The nanobody in this run covered a largely helical face of actin-related protein 2/3 complex subunit 5, where aromatic and aliphatic side chains lay beside an exposed glutamate and a few loop residues. Every structure here was modeled, so each effect on binding should be read as a prediction, not a measurement.

Target sequence: LLFTGNMTAALQAALKNPPINTKSQSVKDRAESIVLKVLISFKASDIEKAVQSLDKNGVDLLMKYIYKGFESPSDNSSAVLLQWHEKALAAGGVGSIVRVLTARKTV

Starting nanobody: EVQLVESGGGLVQTGGSLRLSCTASGSNFILIFEGWYRQVPGTQYELVAGIAALGTIVYEDSVKGRFTISRDNAKNTLYLQMNSLKPEDTGMYYCAGPVLGAPDPSWGQGTQVTVSS

Structure prediction before any mutation:
Amino acid sequence: LLFTGNMTAALQAALKNPPINTKSQSVKDRAESIVLKVLISFKASDIEKAVQSLDKNGVDLLMKYIYKGFESPSDNSSAVLLQWHEKALAAGGVGSIVRVLTARKTV
Amino acid sequence: EVQLVESGGGLVQTGGSLRLSCTASGSNFILIFEGWYRQVPGTQYELVAGIAALGTIVYEDSVKGRFTISRDNAKNTLYLQMNSLKPEDTGMYYCAGPVLGAPDPSWGQGTQVTVSS
Repeated sequence: LLFTGNMTAALQAALKNPPINTKSQSVKDRAESIVLKVLISFKASDIEKAVQSLDKNGVDLLMKYIYKGFESPSDNSSAVLLQWHEKALAAGGVGSIVRVLTARKTV
Repeated sequence: EVQLVESGGGLVQTGGSLRLSCTASGSNFILIFEGWYRQVPGTQYELVAGIAALGTIVYEDSVKGRFTISRDNAKNTLYLQMNSLKPEDTGMYYCAGPVLGAPDPSWGQGTQVTVSS
């Protein structure tokens, strides 16, 4: 309850206000780093509940951050991000993947 | 870098079957998600089916029950068994997937599937 609730609330807060209003890449990079730190801090057993607490827009944004993390992986982050990816995919279905992958294909 | 090569496309009548193959080659790569995408020219890509690295499988609603995705890890080959084909399944089919540590997904050149009435 306490751990799971706090981490889920932290995730939801990090996803609620993406830095779409800024032109600064350093602000966007910092926001991405914060989300990734939150994701990496989860126990694997808590990931499914956290994903299930998100609406469709939240799952889509989560998937974008997951794939951003895959671009610059570390040994510890890759294993946790793969677990997040599996649960986000199960929750968001084909739509969650298509929007992320096709958006990254455009210039 | 990883190369993806599709094969198995062709012309088939409605109700027929095709099996697509996608072989991945390269050194020291991990595909995070391996998917089959299709496109009719002038439209957006549609993800038909895919397998994530840890085994989660997804299908587009319109192909569930007719298409089966599978993977042979020893051969680095992804398969799509397409049964009960319909004219609306016509399109160019691509194998694609994001690679761990790479900024962009890898894409094959595509294989044409044409389903006639």

Residues are numbered sequentially along each chain, not by an antibody scheme. Each round edited the baseline, the best design up to that point, which at first was the starting nanobody.

Round 1 made the edit I32V in CDR1, where the isoleucine rested against target F70 and H85. The predicted effect on binding was neutral, and the baseline stood. The valine kept F70 and traded H85 for L82, while binder Y37 picked up target L101. A slightly smaller hydrophobic side chain apparently served this patch equally well.

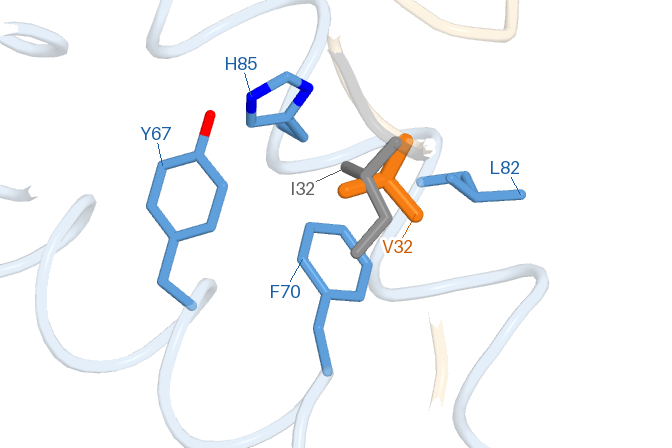
Binder edit I32V near target Y67, F70, L82 and H85, with the old side chain gray, the new one orange and target residues blue. Here and below, any dashes link polar atoms that lie close in one sampled model; a bond that most other predictions lack is treated as absent in the text.

Round 2 tested L54F+L100T. In CDR2, L54 lay against target L82, Q83 and E86 and hydrogen-bonded to E86 through its backbone; in CDR3, L100 touched target F70 and P73. The pair underperformed in silico and was dropped. No reliable pose emerged, so neither the bulkier ring nor the smaller, more polar threonine could be singled out.

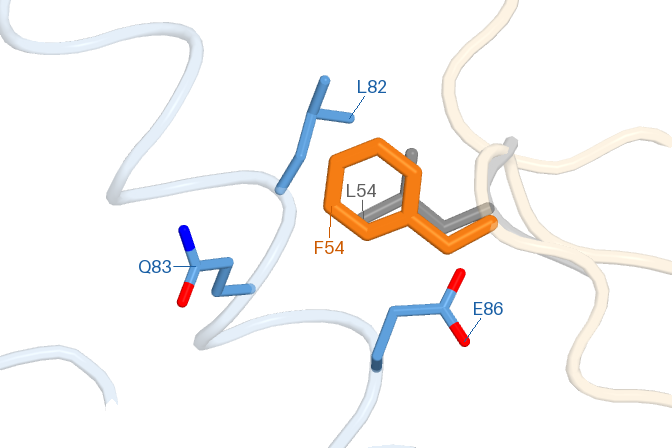
Binder edit L54F beside target L82, Q83 and E86.

Round 3 combined T56Y+L100Y, again replacing the leucine next to target F70 and P73. T56, in CDR2, touched target L89 and bonded to E86 through both backbone and side chain. These edits were expected to hurt, and the complex could not be modeled with confidence. Tyrosine probably could not reproduce threonine's short reach to E86, although either edit might have been responsible.

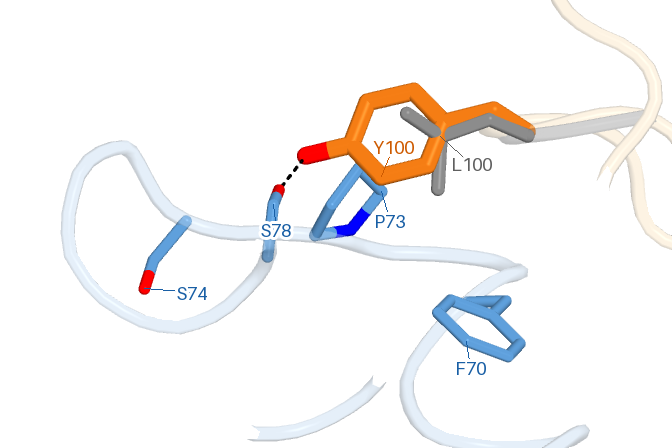
Binder edit L100Y among target F70, P73, S74 and S78.

Round 4 changed a CDR2 glycine that only grazed target E86, with G55V. The variant was expected to be a much weaker binder and had no dependable pose. Glycine permits backbone angles that valine strongly disfavors, so the edit may have distorted the turn that presented its neighbors to E86.

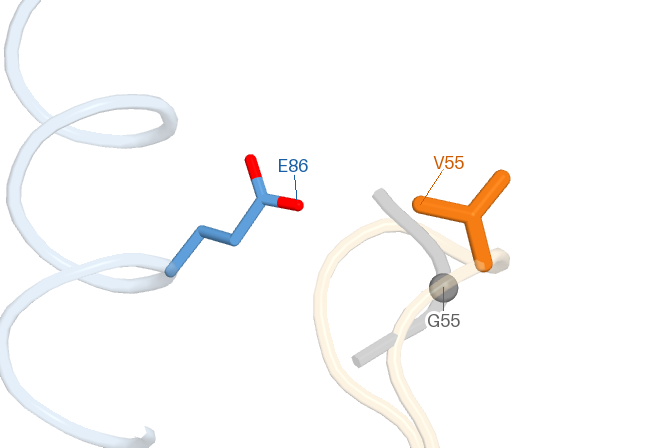
Binder edit G55V next to target E86.

Round 5 introduced A52S at a CDR2 position in faint contact with target H85, E86 and L89. It performed about like the baseline in silico and was not kept. The serine formed a hydrogen bond to E86, but binder L54 and T56 lost their backbone bonds to that residue, and L54 lost Q83. The new bond seemingly just offset those it displaced.

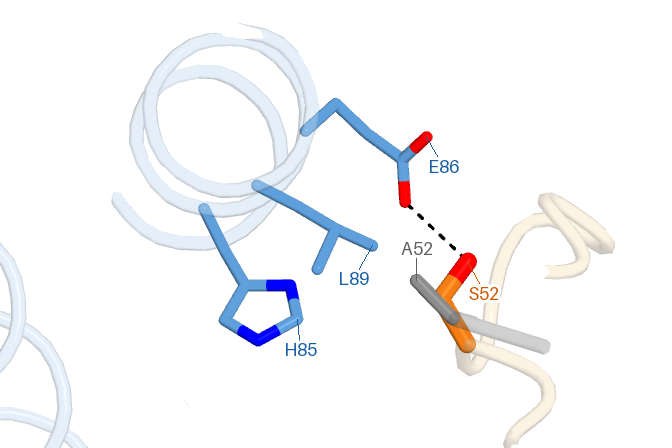
Binder edit A52S near target H85, E86 and L89.

Round 6 paired F33S+Y59W. F33, in CDR1, sat against target H85, L89 and I97, whereas Y59, in CDR2, only brushed V94. The result was expected to be a weaker binder, and its placement on the target was uncertain. Exchanging a well-packed ring for a small polar group was the likelier cause, but the tryptophan could not be excluded.

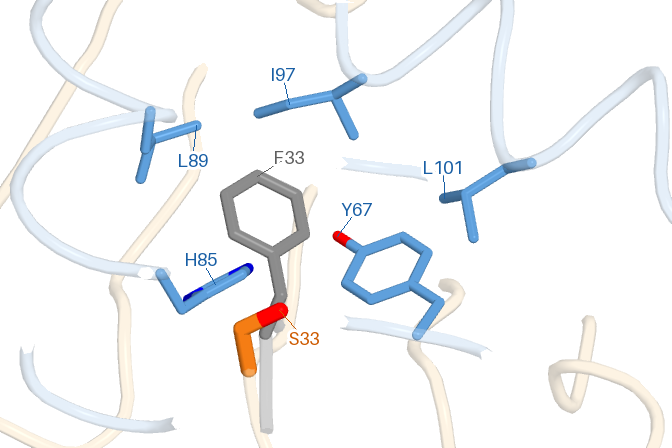
Binder edit F33S facing target Y67, H85, L89, I97 and L101.

Round 7 made L54S alone, replacing the leucine that covered target L82, Q83 and E86. This edit was expected to hurt badly, and no convincing pose was found. Serine retains the backbone atoms that bonded to E86, so the loss suggested that the leucine's hydrophobic bulk helped hold CDR2 against the helix.

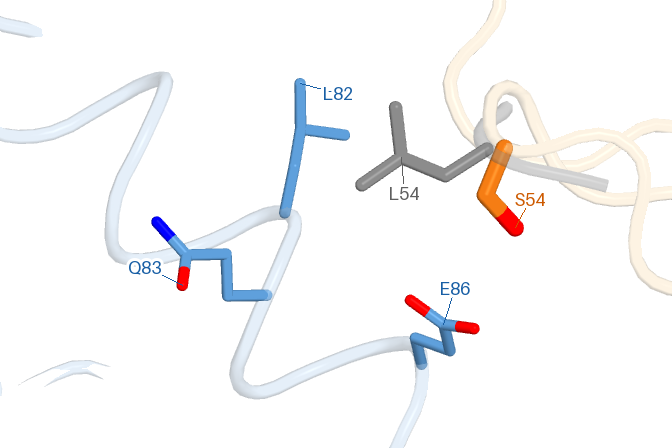
Binder edit L54S beside target L82, Q83 and E86.

Round 8 tried P98Y in CDR3, where the proline touched target Y67. The variant outperformed the baseline in silico and took its place. Tyrosine kept Y67 and also reached target L101, probably because its broad ring could span the two hydrophobic neighbors. Elsewhere, binder Y37 met target L101, T56 met A90 and V58 met G93, suggesting a closer fit overall.

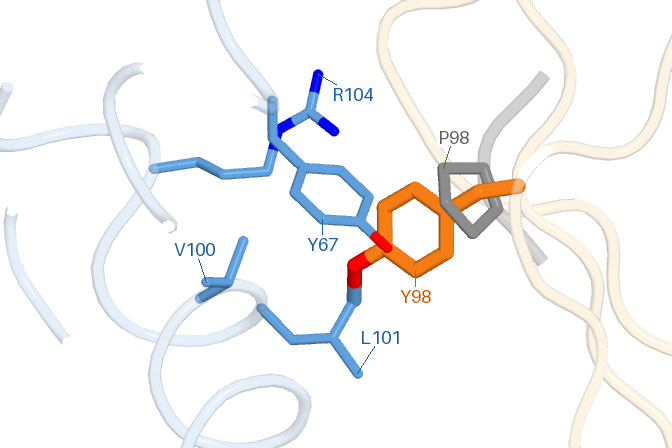
Binder edit P98Y among target Y67, V100, L101 and R104.

Round 9 applied V58T to the CDR2 valine lying on target L89, G93 and V94. It was expected neither to help nor to hurt, and valine stayed. Threonine, similar in shape, kept L89 and V94 and hydrogen-bonded to the V94 backbone, but the G93 contact vanished, as did that between binder Y37 and target L101. The polar gain may have balanced the lost packing.

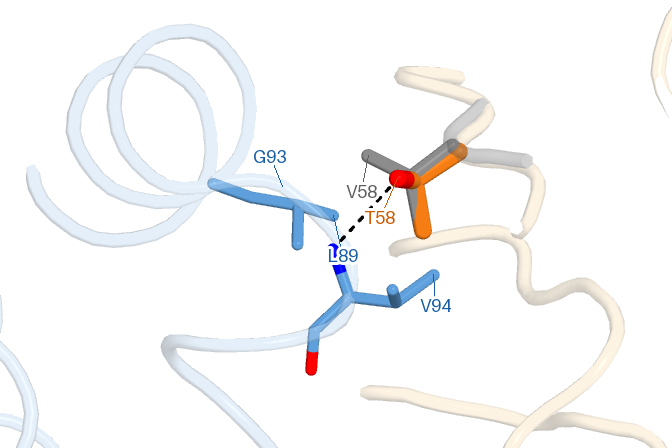
Binder edit V58T near target L89, G93 and V94.

Round 10 tested L54Y+P105I. L54 now touched target L82 and E86, still with its backbone bond, and P105 in CDR3 rested on target L101. The pair underperformed severely in silico. Y54 preserved the leucine's contacts and added Q83, but I105 scarcely reached target L101. Binder Y37 and Y98 also lost that leucine, although Y98 gained F70. Loosening around target L101 was thus a plausible cause.

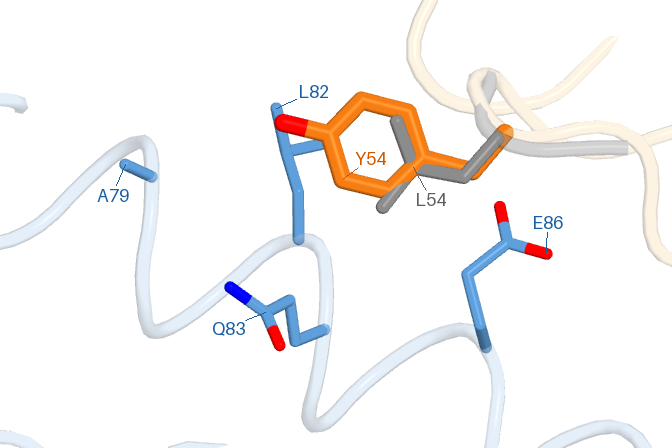
Binder edit L54Y beside target A79, L82, Q83 and E86.

Round 11 combined F33L+L54Y, changing the ring on target H85, L89 and I97 and the leucine on L82 and E86. Predicted binding was about unchanged, and the baseline remained. L33 held H85 and I97 but not L89, while Y54 again added Q83 and kept the backbone bond. Tyrosine could therefore be accommodated at 54, which cast suspicion on P105I in round 10 without isolating it.

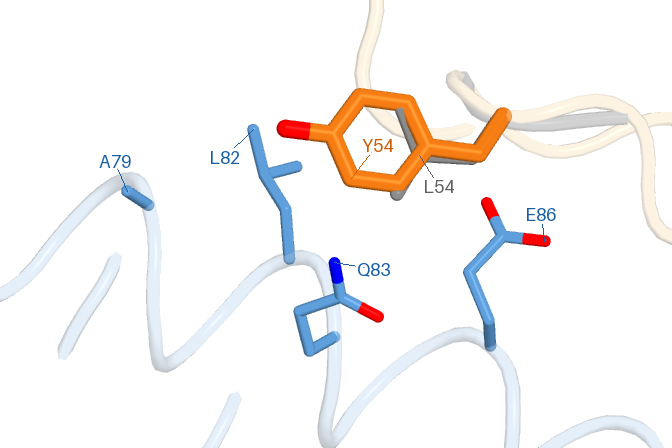
Binder edit L54Y, here made with F33L, beside target A79, L82, Q83 and E86.

Round 12 made I32V+P103K. I32 touched target F70 and H85, and P103, in CDR3, bonded through its backbone to target R104. The edits were expected to help, and both entered the baseline. V32 lay on F70 and L82, while K103 kept the R104 bond and settled against target E71, where its positive charge suited the acidic side chain. Binder G55 gained a backbone bond to E86, and Y37 lost target L101. Since I32V had been neutral alone, the lysine was the likelier contributor, though that test had used an earlier baseline.

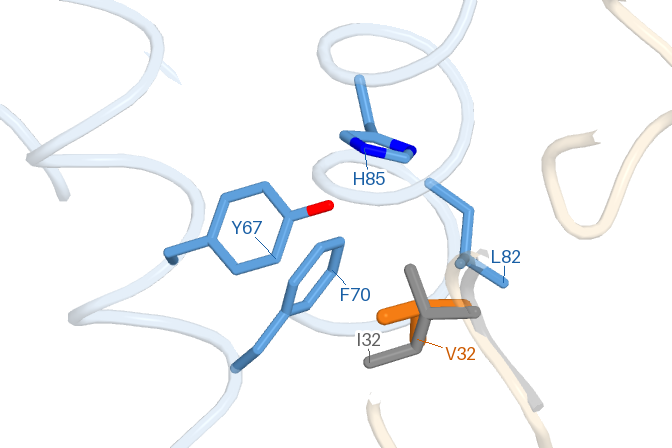
Binder edit I32V near target Y67, F70, L82 and H85.

Round 13 paired L54V+K103R. The leucine contacted target L82, Q83 and E86, and the lysine touched E71 and bonded to R104. The variant was expected to be a far weaker binder and yielded no trustworthy pose. Arginine preserved the charge, so the shorter valine, branched close to the backbone, seemed the more probable culprit, though the two were not separated.

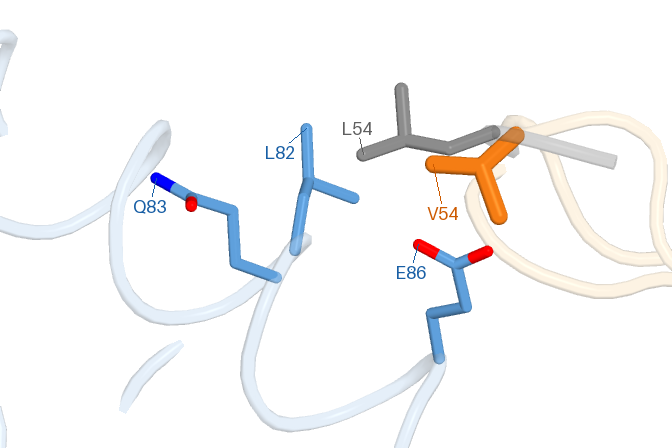
Binder edit L54V beside target L82, Q83 and E86.

Round 14 introduced L100P+P105V in CDR3. L100 touched target F70 and P73, while P105 no longer had a consistent partner. This design was expected to be a stronger binder and became the baseline. P100 retained only P73, V105 restored contact with target L101, and binder V32 gained H85. Proline may have stiffened the loop while valine supplied hydrophobic packing, but their shares were unknown, as was why valine reached the leucine when isoleucine hardly had.

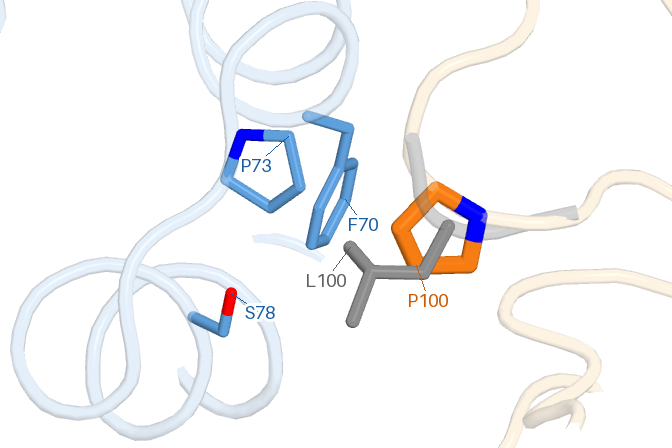
Binder edit L100P near target F70, P73 and S78.

Round 15 tested Y59F+G101S. Y59 was only marginally in contact with target V94, and binder G101 made a backbone-to-backbone hydrogen bond with F70. The pair was expected to hurt greatly. F59 still just brushed V94, but S101 had no stable contact. Binder Y98 left F70 and bonded to E71, P100 moved from P73 to F70, K103 met E71 and V32 lost L82. This reshuffling suggested that a side chain at 101 disturbed the seating of CDR3.

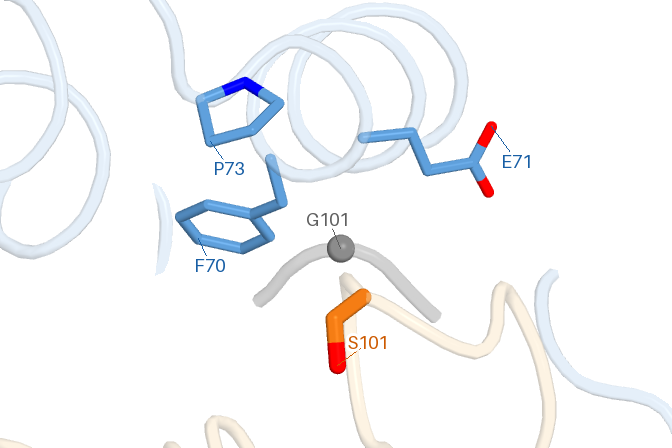
Binder edit G101S near target F70, E71 and P73.

Round 16 made L54I alone, at the leucine that touched target L82 and backbone-bonded to E86. The variant underperformed by a wide margin in silico, with no reliable pose. The two residues are isomers, so shape probably mattered: isoleucine, like valine, branches at the beta carbon and may have crowded the turn, whereas leucine and the tolerated tyrosine branch farther out.

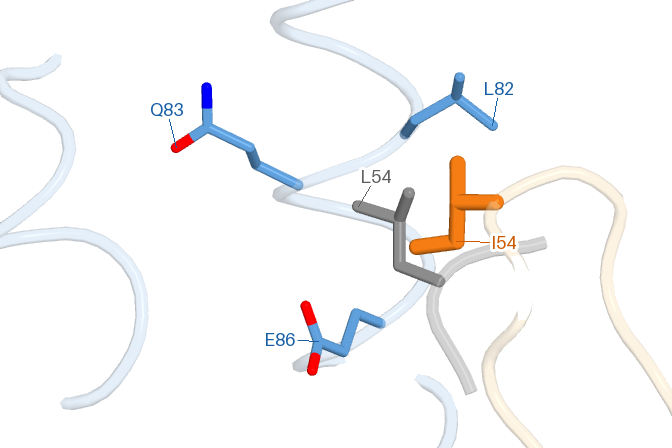
Binder edit L54I beside target L82, Q83 and E86.

Round 17 combined G101L+V105T, replacing the glycine bonded to target F70 and the valine on target L101. The design was expected to be a weaker binder. The new leucine found no lasting partner, and T105 barely reached target L101. Binder Y98, P100 and K103 gained the same contacts as in round 15, while V32 lost H85 and framework residues Y45 and L47 lost K105 and I97, respectively. Both the missing backbone bond and the more polar threonine could have contributed.

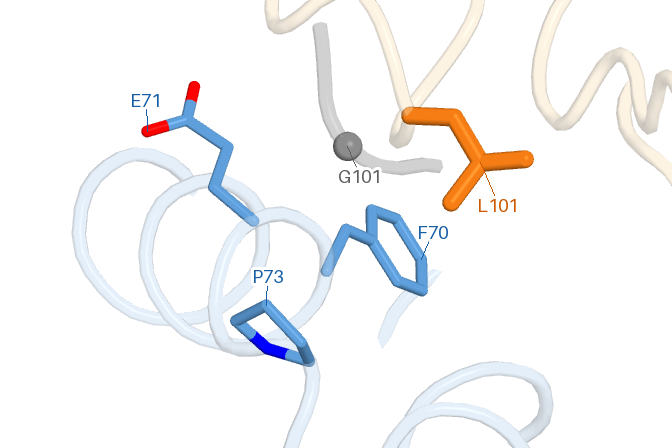
Binder edit G101L near target F70, E71 and P73.

Round 18 tried L54S+G101A, altering the leucine on target L82 and E86 and the glycine bonded to F70. The pair was expected to hurt substantially, and the model gave no confident placement. L54S had been very damaging alone in round 7, so this result said little about the alanine.

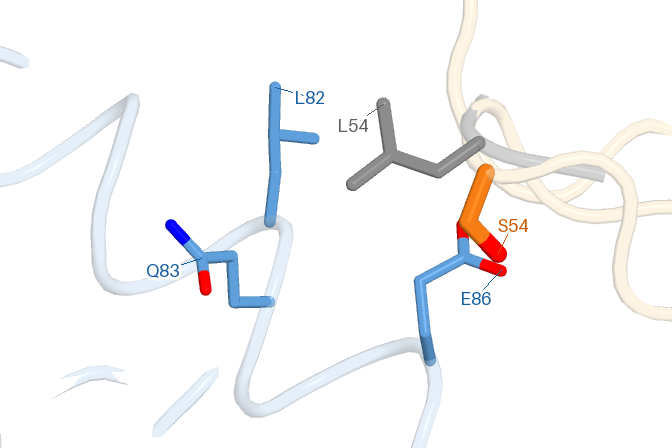
Binder edit L54S, with the variant laid onto the earlier design's pose, beside target L82, Q83 and E86.

Round 19 made K103G, at a lysine that by then only skimmed target E71. It underperformed in silico and was discarded. Glycine's contact with E71 was similarly faint, so the contacts did not explain the decline. Lost charge attraction or a floppier CDR3 might have done so.

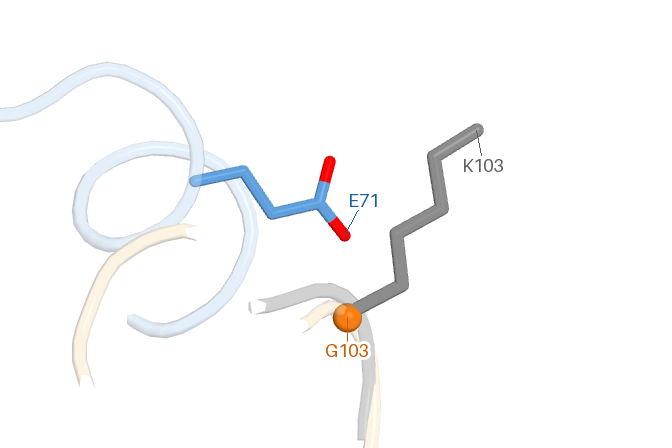
Binder edit K103G next to target E71.

The best design overall was the baseline from round 14, carrying I32V+P98Y+L100P+P103K+P105V. It was expected to be a much stronger binder than the starting nanobody, and its interface was modeled with confidence.

Final nanobody: EVQLVESGGGLVQTGGSLRLSCTASGSNFILVFEGWYRQVPGTQYELVAGIAALGTIVYEDSVKGRFTISRDNAKNTLYLQMNSLKPEDTGMYYCAGYVPGAKDVSWGQGTQVTVSS

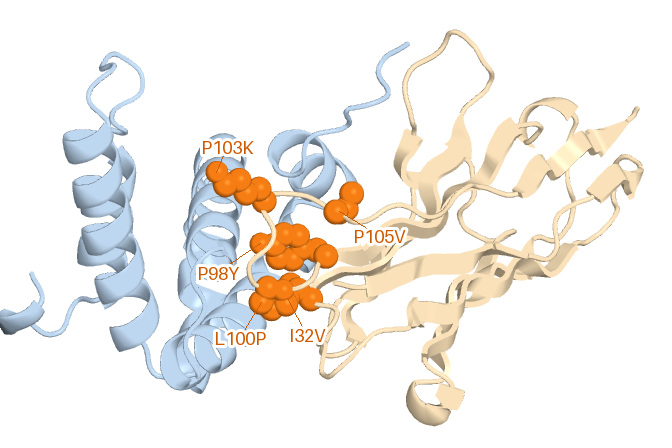
The whole final complex, with the target pale blue, the binder pale orange and side chains that differ from the start as orange spheres.

For this target, the predictions favored a CDR2 turn wrapped around E86, with backbone hydrogen bonds from binder A53, L54, G55 and T56 and another from the threonine hydroxyl. Position 55 preferred glycine to valine. Position 54 needed a sizable side chain without beta branching: leucine served and tyrosine was tolerated in one pairing, while serine and isoleucine were strongly disfavored, and valine and phenylalanine appeared only in losing pairs.

Around that polar anchor, the models favored hydrophobic cover: binder V32 on target F70, L82 and H85; F33 on H85, L89 and I97; L47 on V94, I97 and V98; and V58 on L89, G93 and V94. In CDR3, the one isolated gain came from tyrosine at 98, which finally spanned target Y67, F70 and L101. The preferred loop also had proline at 100 against target P73, glycine at 101 bonded to F70, lysine at 103 near E71, and valine at 105 joining D104 on target L101, although most evidence for these choices came from paired edits. The predictions argued against replacing the glycines at 55 and 101, stripping the side chain from 103 or loosening the packing on target L101, and they gave no reward for new hydrogen bonds that cost existing contacts.